Fitting a nanobody to the helical face of a DUF2203 family protein

A helical surface that mixes oily and charged side chains poses a double problem: a binder has to cover the nonpolar patches without crowding them or stranding a charge away from water. The target here, a DUF2203 family protein from a Chloroflexota bacterium, offered such a surface, with methionines, isoleucines and aromatic rings set among arginines and acids. All structures and binding effects described here are computed predictions and may be mistaken.

Target sequence: MREARLAAMPRHFSVEEANELLPELKVLLEQMLAARQRIVDGRKTWEPMMEKARGNGGGASGKQLFKDSDKIQVTLEQINEWGIIIKDVDTGLVDFPALRHGREVYLCWRLGEPHVEYWHEVDAGFAGRQPL

Starting nanobody: QVQLQESGGGLVQAGGSLRLSCAASGTTPRFYLMGWYRQAPGKEREFVATIILFDIPFYADSVKGRFTISRDNAKNTVYLQMNSLKPEDTAVYYCAVRKRFSEPPAYWGQGTQVTVSS

Computed backbone of the complex, before any changes:
Amino acid sequence: MREARLAAMPRHFSVEEANELLPELKVLLEQMLAARQRIVDGRKTWEPMMEKARGNGGGASGKQLFKDSDKIQVTLEQINEWGIIIKDVDTGLVDFPALRHGREVYLCWRLGEPHVEYWHEVDAGFAGRQPL
Amino acid sequence: QVQLQESGGGLVQAGGSLRLSCAASGTTPRFYLMGWYRQAPGKEREFVATIILFDIPFYADSVKGRFTISRDNAKNTVYLQMNSLKPEDTAVYYCAVRKRFSEPPAYWGQGTQVTVSS
Repeated sequence: MREARLAAMPRHFSVEEANELLPELKVLLEQMLAARQRIVDGRKTWEPMMEKARGNGGGASGKQLFKDSDKIQVTLEQINEWGIIIKDVDTGLVDFPALRHGREVYLCWRLGEPHVEYWHEVDAGFAGRQPL
Repeated sequence: QVQLQESGGGLVQAGGSLRLSCAASGTTPRFYLMGWYRQAPGKEREFVATIILFDIPFYADSVKGRFTISRDNAKNTVYLQMNSLKPEDTAVYYCAVRKRFSEPPAYWGQGTQVTVSS
């Protein structure tokens, strides 16, 4: 079921299709942001390991850093494969490509909003968003 | 299948500045990690700077505060602004791409020479 759904994901989303993804998208974005924050918070600890970039392995201390980095990349790849455009990672802002009166627009959603309630022209962005 | 082309190297006096560019071409997967390494004569290649997704930079201690890495995703290009250059910065600078943060670089450029005279 999940694989067939992903393989059939539309190039353009209806509002209903976008809203159906929000529960999973919210979880992915929150996990990614937490991983990002752990990388930022731990910078002093692991930056010296980057200098040794020979792959010697830092033991257990480096394991969480690699896990967090891979989580971010896998999460972004997954969201991109759904056809969702990540606009601002820090705020969790995304766009869903959609059609409005036969023309491509973006449905605009930001982490923390309960539903997809806004759209904007493809060249406008968050500041230009309008109520559906 | 990724090709990396460095530019911007040259000869500069100590205290001066240079800006290196690395343009990526070919099939570059969207979320790969780009960075800079350098190799001075008779020394091992060493990490200089990398920028991961969302513009999080990481620097070697020897360049922190003097070098700034940045990225233009629309051009698939990464930049290294090198200020307050020292003779110790003399090296061939290589652009490199990692597939994952935990892995060694998978693709390397041919390098650009930076020479800092006293």

Residues are numbered sequentially along each chain, not by an antibody scheme. Every change was made in the nanobody, and each round was built on and compared with the running best, initially the starting design.

Round 1 changed arginine 100 to lysine in CDR3. The arginine lay against the target's Asp70 and Gln73 and formed a salt bridge with its Glu77. Predicted affinity was about level, and the starting design stayed. The variant could not be placed reliably, so whether lysine kept the bridge was unknown.

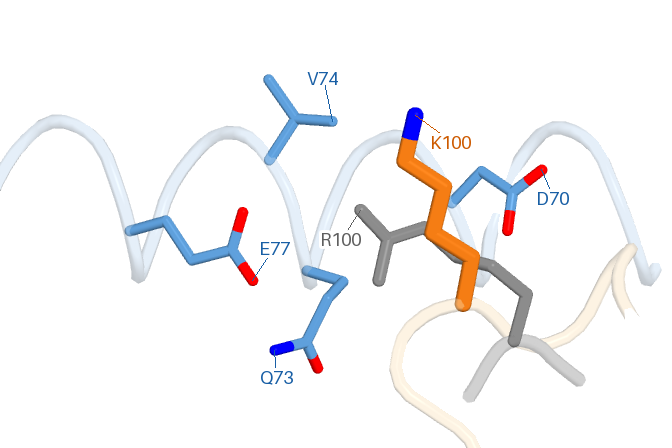
Arginine 100 to lysine near Asp70, Gln73 and Glu77, with the old side chain gray, the new one orange and target residues blue. Dashes in these pictures mark polar contacts in a single prediction; the text goes by what most predictions agree on, which may be fewer bonds.

In round 2, phenylalanine 101 was changed to leucine. Its ring had rested on the target's Met50, Leu65, Phe66 and Ser69. The modelled interface improved greatly, making this the running best. Leucine reached the same residues, and the binder's Ile52 gained contact with the target's Ile39. A smaller, more flexible nonpolar side chain probably let the loops settle more comfortably.

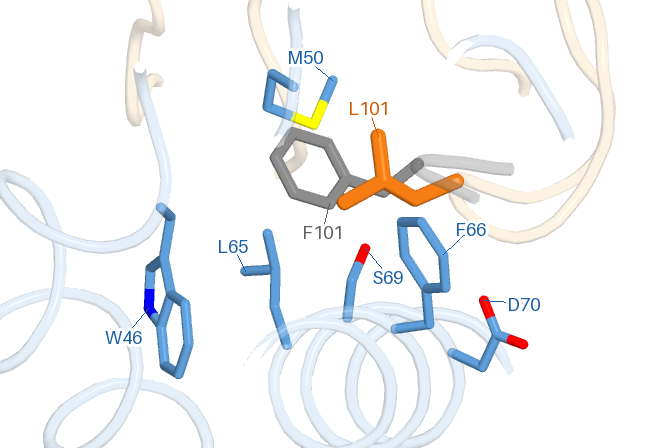
Phenylalanine 101 to leucine among the target's Met50, Leu65, Phe66 and Ser69.

Round 3 took leucine 33, a CDR1 residue lying against the target's Gln73, to serine. A large predicted loss followed, and leucine stayed. No dependable binding geometry emerged. Removing nonpolar bulk may have left a gap in this particular design, but there were no contacts to confirm it.

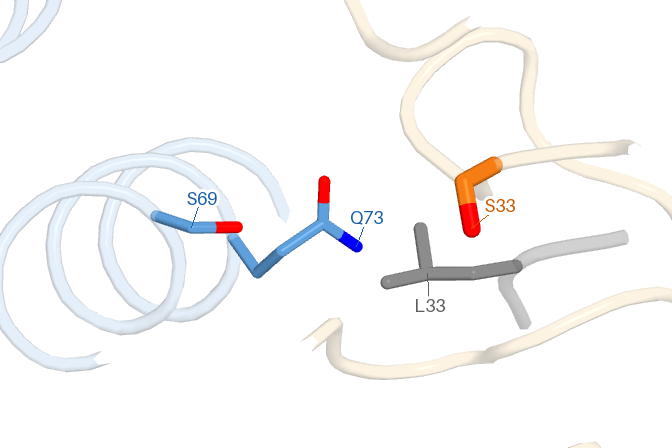
Leucine 33 to serine beside the target's Ser69 and Gln73.

Round 4 changed isoleucine 52 to serine in CDR2, where the isoleucine touched the target's Ile39. Predicted affinity was much lower, and the change was dropped. The complex was too uncertain to read, though a small hydroxyl side chain would be a poor substitute in a contact between hydrocarbons.

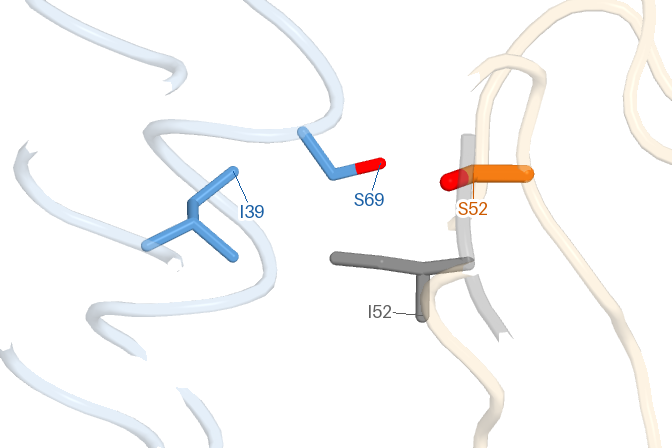
Isoleucine 52 to serine near the target's Ile39 and Ser69.

Round 5 combined leucine 33 to threonine, leucine 53 to tyrosine and tyrosine 59 to asparagine. On the target, Leu33 had met Gln73, Leu53 had covered Ile72, Gln73 and Leu76, and Tyr59 had grazed Glu47. The modelled interface deteriorated, and none was kept. Tyr53 hydrogen bonded to the target's Ser69, but Thr33 and Asn59 made no lasting contact, and the binder's Phe54 left the target's Met32 and Arg36. The new polar bonds may not have repaid the lost packing, though no single change could be blamed.

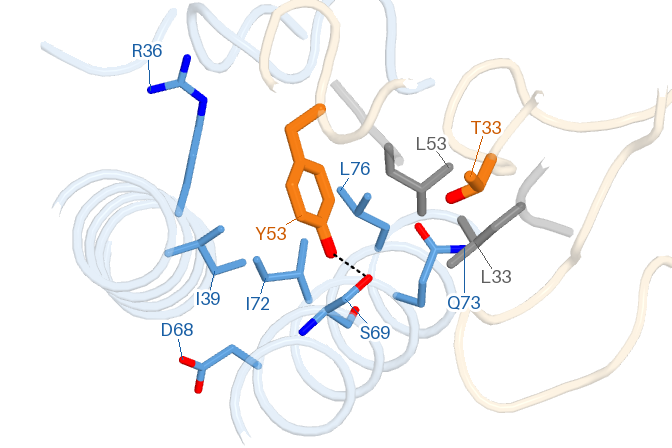
Leucine 53 to tyrosine and leucine 33 to threonine near the target's Ser69, Ile72, Gln73 and Leu76.

Round 6 changed phenylalanine 58 to glycine, removing a ring that lay across the target's Trp46, Glu47 and Met50. The result was a predicted gain and a new running best. Glycine hardly reached the target, but its neighbors rearranged: Ile52 moved from the target's Ile39 to Trp46, Ile56 met the target's Val40, and Asp55 formed a salt bridge with the target's Arg36. Despite its contacts, the ring may have been holding CDR2 away from a better fit.

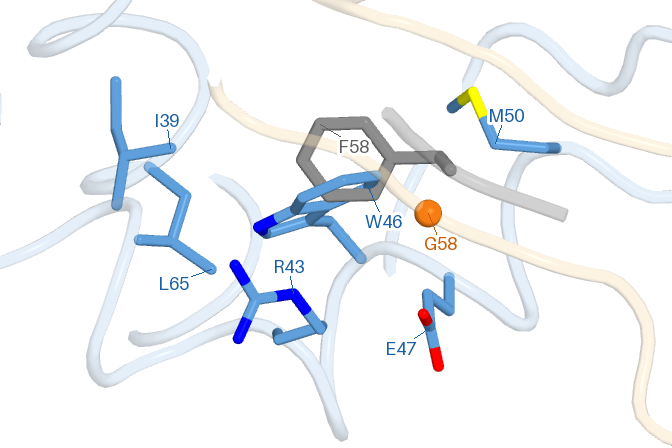
Phenylalanine 58 to glycine opposite the target's Trp46, Glu47 and Met50.

Round 7 changed isoleucine 56, nestled among the target's Arg36, Ile39, Val40 and Trp46, to tryptophan. The modelled interface deteriorated sharply, so isoleucine remained. The variant had no trustworthy placement; plausibly, the broad indole ring did not fit where a compact branched chain had.

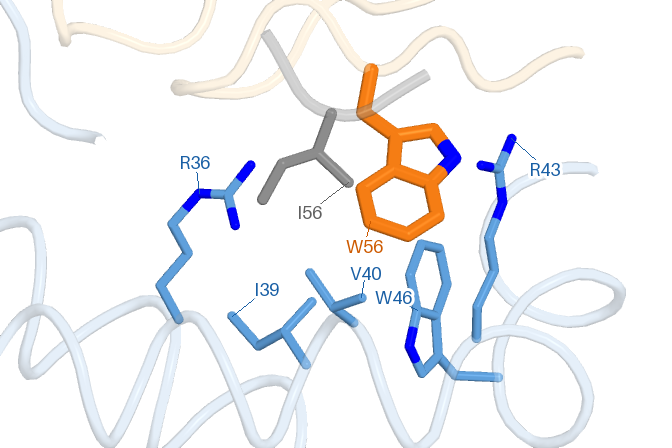
Isoleucine 56 to tryptophan among the target's Arg36, Ile39, Val40 and Trp46.

In round 8, tyrosine 32, which leaned on the target's Leu76, was changed to phenylalanine. Predicted affinity held steady, as did the running best. Phenylalanine only brushed the target's Gln73, suggesting that neither the hydroxyl nor the Leu76 contact contributed much.

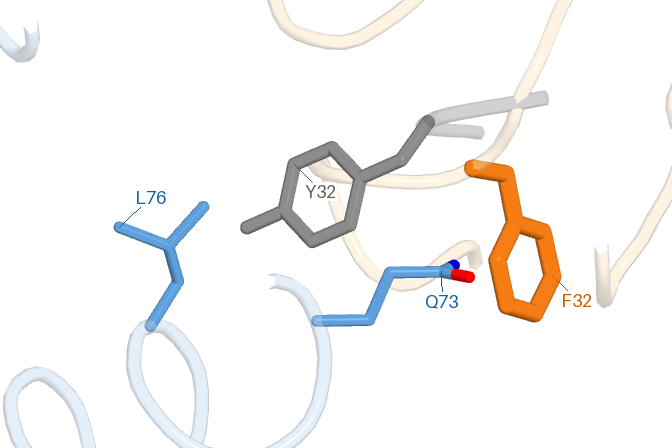
Tyrosine 32 to phenylalanine near the target's Gln73 and Leu76.

Round 9 changed leucine 101 to valine. The leucine was then in contact with the target's Met50, Phe66 and Ser69. This brought a predicted loss, and leucine was retained. Valine touched the target's Leu65 and Ser69 but missed Met50 and Phe66, so it was probably too short to span the patch.

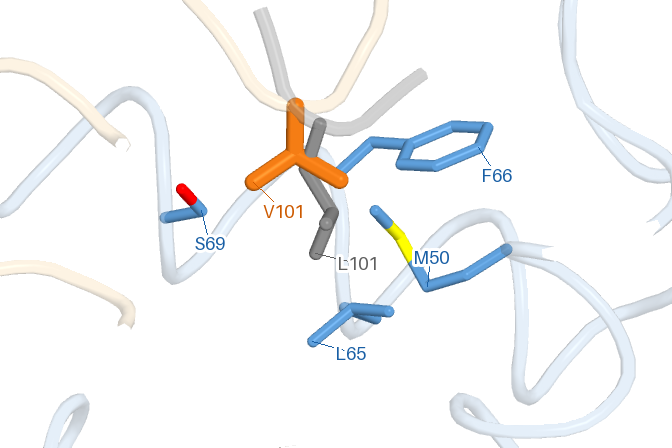
Leucine 101 to valine beside the target's Met50, Leu65, Phe66 and Ser69.

Round 10 brought together tyrosine 32 to methionine, aspartate 55 to glutamate and lysine 99 to leucine. Tyr32 had touched the target's Leu76, Asp55 had paired with its Arg36 while lying near its like-charged Asp90, and the backbone of Lys99 had hydrogen bonded to its Gln73. The modelled interface was essentially no better or worse, and the set was not adopted. Met32 and Glu55 had no stable partners, while Leu99 kept the backbone bond, which needs no particular side chain. Losing the salt bridge may have been offset by escaping the repulsion.

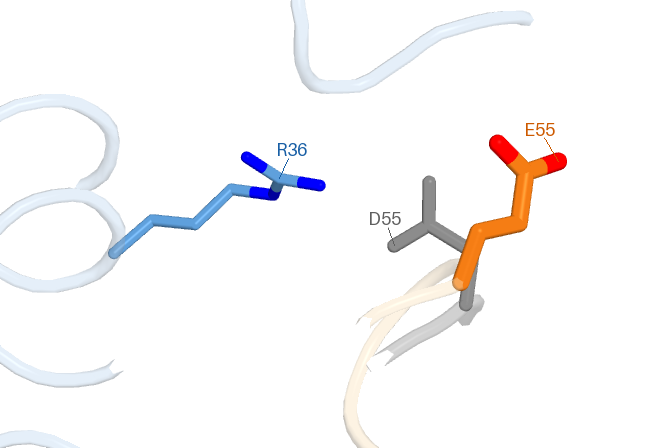
Aspartate 55 to glutamate near the target's Arg36.

Round 11 changed leucine 33 to serine, leucine 53 to valine and phenylalanine 54 to tryptophan. The old residues had touched the target at Gln73, at Ile72, and at Leu76 and Val89, respectively. There was no clear predicted gain or loss, and the running best stood. Ser33 lacked a steady contact, Val53 met the target's Ser69 and Ile72, and Trp54 added the target's Ile86 to its partners. Serine 33, so costly in round 3, was tolerated here, perhaps because of its companions or the glycine now at 58.

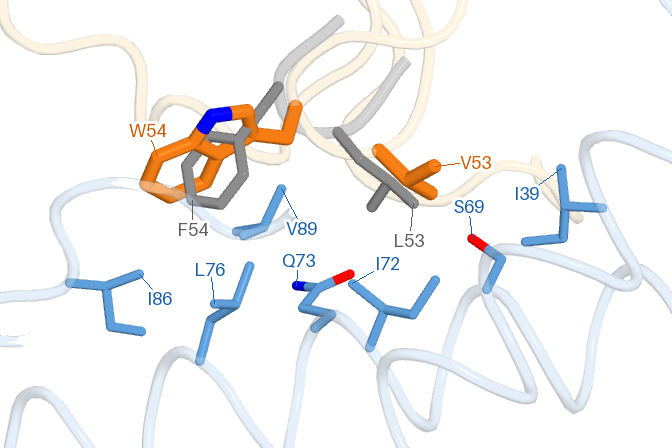
Leucine 53 to valine and phenylalanine 54 to tryptophan near the target's Ile72, Leu76, Ile86 and Val89.

Round 12 tried threonine 50 to proline, glycine 58 to glutamine and tyrosine 59 to lysine. Thr50 had rested on the target's Trp46, Gly58 had skimmed Trp46 and Glu47, and the backbone of Tyr59 had bonded to Glu47. Predicted affinity was lower, and all were discarded. The nanobody shifted: Pro50 lost touch, Gln58 and Lys59 only grazed the target's Arg43 and Glu47, and the binder's Ile52 and Ile56 came off Trp46. Disturbed packing around that ring was a likely cause, though it could not be traced to one change.

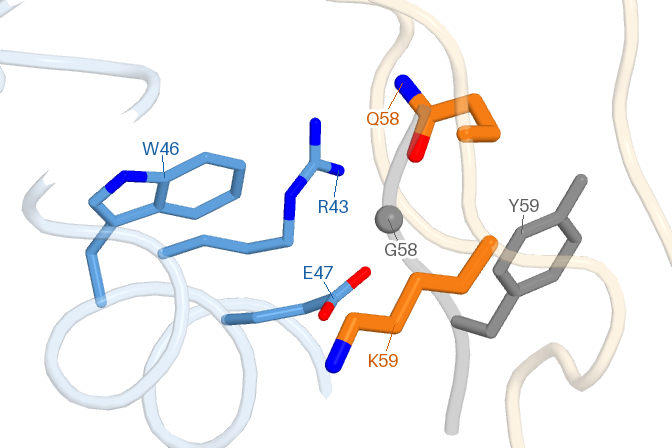
Glycine 58 to glutamine and tyrosine 59 to lysine near the target's Arg43, Trp46 and Glu47.

Round 13 changed tyrosine 32 to arginine, leucine 33 to serine and lysine 99 to arginine. Tyr32 had lain on the target's Leu76, Leu33 on its Gln73, and Lys99 had made the backbone bond to Gln73. The modelled interface improved, and all three entered the running best. Arg32 lightly touched the target's Gln73 and Glu77, Ser33 had no regular partner, and Arg99 preserved the bond. The binder's Arg30 gained a hydrogen bond to the target's Asn80, while the Asp55 salt bridge disappeared. Arginine may suit the acidic surroundings, but the contacts did not clearly explain the gain or assign the credit.

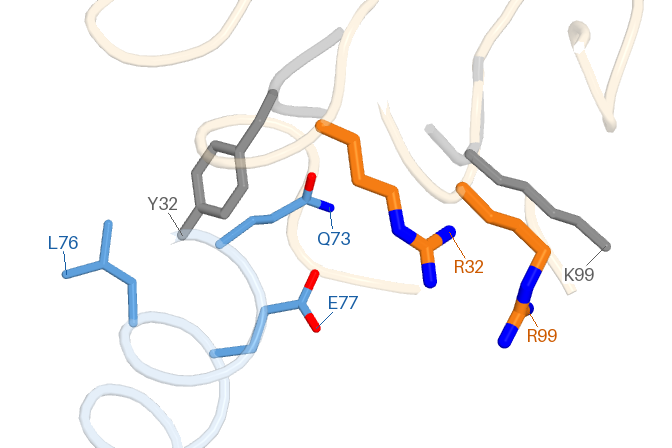
Tyrosine 32 to arginine and lysine 99 to arginine near the target's Gln73, Leu76 and Glu77.

Round 14 changed isoleucine 56, now against the target's Ile39 and Val40, to phenylalanine. Predicted affinity fell steeply, and the change was rejected. The ring reached the target's Val40, Arg43 and Trp46, but the binder lost the hydrogen bonds from Arg30 to Asn80 and from Tyr37 to the backbone of Met50. As with tryptophan, aromatic bulk here seemed to unseat the nanobody.

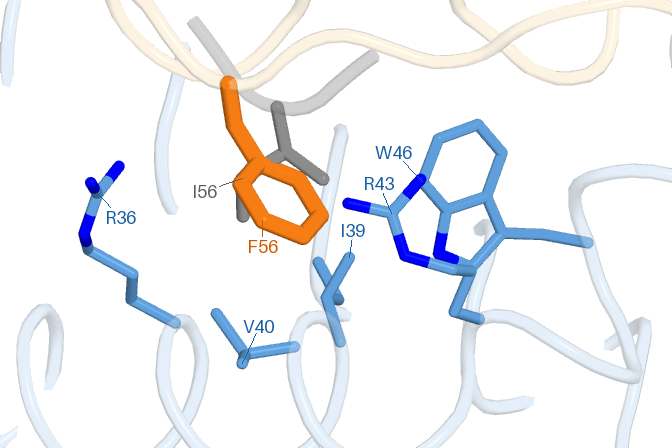
Isoleucine 56 to phenylalanine among the target's Ile39, Val40, Arg43 and Trp46.

Round 15 combined arginine 32 to tyrosine, proline 57 to threonine and leucine 101 to phenylalanine. Arg32 had brushed the target's Gln73 and Glu77, Pro57 had made a backbone bond to its Arg43, and Leu101 had touched its Phe66 and made a backbone bond to its Asp70. The outcome was a predicted loss, leaving the running best in place. Both backbone bonds survived and Phe101 covered more of the target, but Tyr32 made no steady contact and the binder's Tyr37 lost its bond to Met50. This agreed with the earlier preference for leucine at 101, without isolating it.

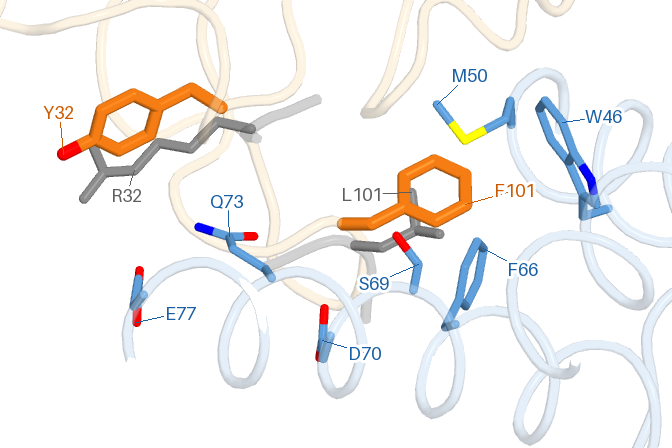
Leucine 101 to phenylalanine and arginine 32 to tyrosine, with the target's Trp46, Met50, Phe66, Gln73 and Glu77.

Round 16 changed glycine 58, in faint contact with the target's Arg43, Trp46 and Glu47, back to phenylalanine. The modelled interface deteriorated badly, and glycine stayed. The ring pressed on those residues and Met50, while the binder's Thr50 lost Trp46 and its Arg30 and Tyr37 lost their hydrogen bonds. The ring apparently made its own contacts at the expense of others.

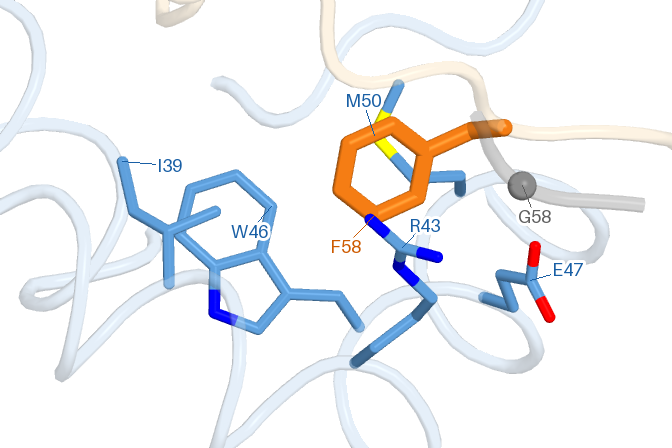
Glycine 58 to phenylalanine against the target's Arg43, Trp46, Glu47 and Met50.

The best design overall came from round 13 and carried Arg32, Ser33, Gly58, Arg99 and Leu101. Its predicted affinity was far higher than the starting nanobody's, with moderate confidence in the modelled interface.

Final nanobody: QVQLQESGGGLVQAGGSLRLSCAASGTTPRFRSMGWYRQAPGKEREFVATIILFDIPGYADSVKGRFTISRDNAKNTVYLQMNSLKPEDTAVYYCAVRRRLSEPPAYWGQGTQVTVSS

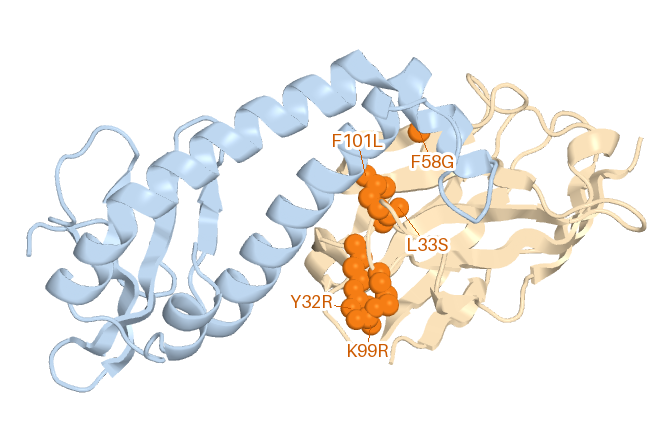
The whole final complex, with the target pale blue, the binder pale orange and side chains that differ from the start as orange spheres.

The predictions favored nonpolar side chains of carefully matched size: leucine at binder position 101 against the target's Phe66, isoleucine at 52 against Trp46, and isoleucine at 56 against Ile39 and Val40, with glycine at 58 leaving room. The binder's Phe31 and Phe54 supplied further packing on the target's helices. Around this core, the binder's Arg100 and Lys64 paired with the target's Glu77 and Glu47, and backbone bonds from binder positions 57, 59, 99 and 101 held the target's Arg43, Glu47, Gln73 and Asp70. Binder position 32 appeared tolerant, while serine at 33 was acceptable only alongside other changes.

The predictions argued against aromatic rings at 56 and 58, either phenylalanine or valine at 101, and serine at 52. On this target they favored side chains that let the whole nanobody sit well over those that merely added contacts of their own.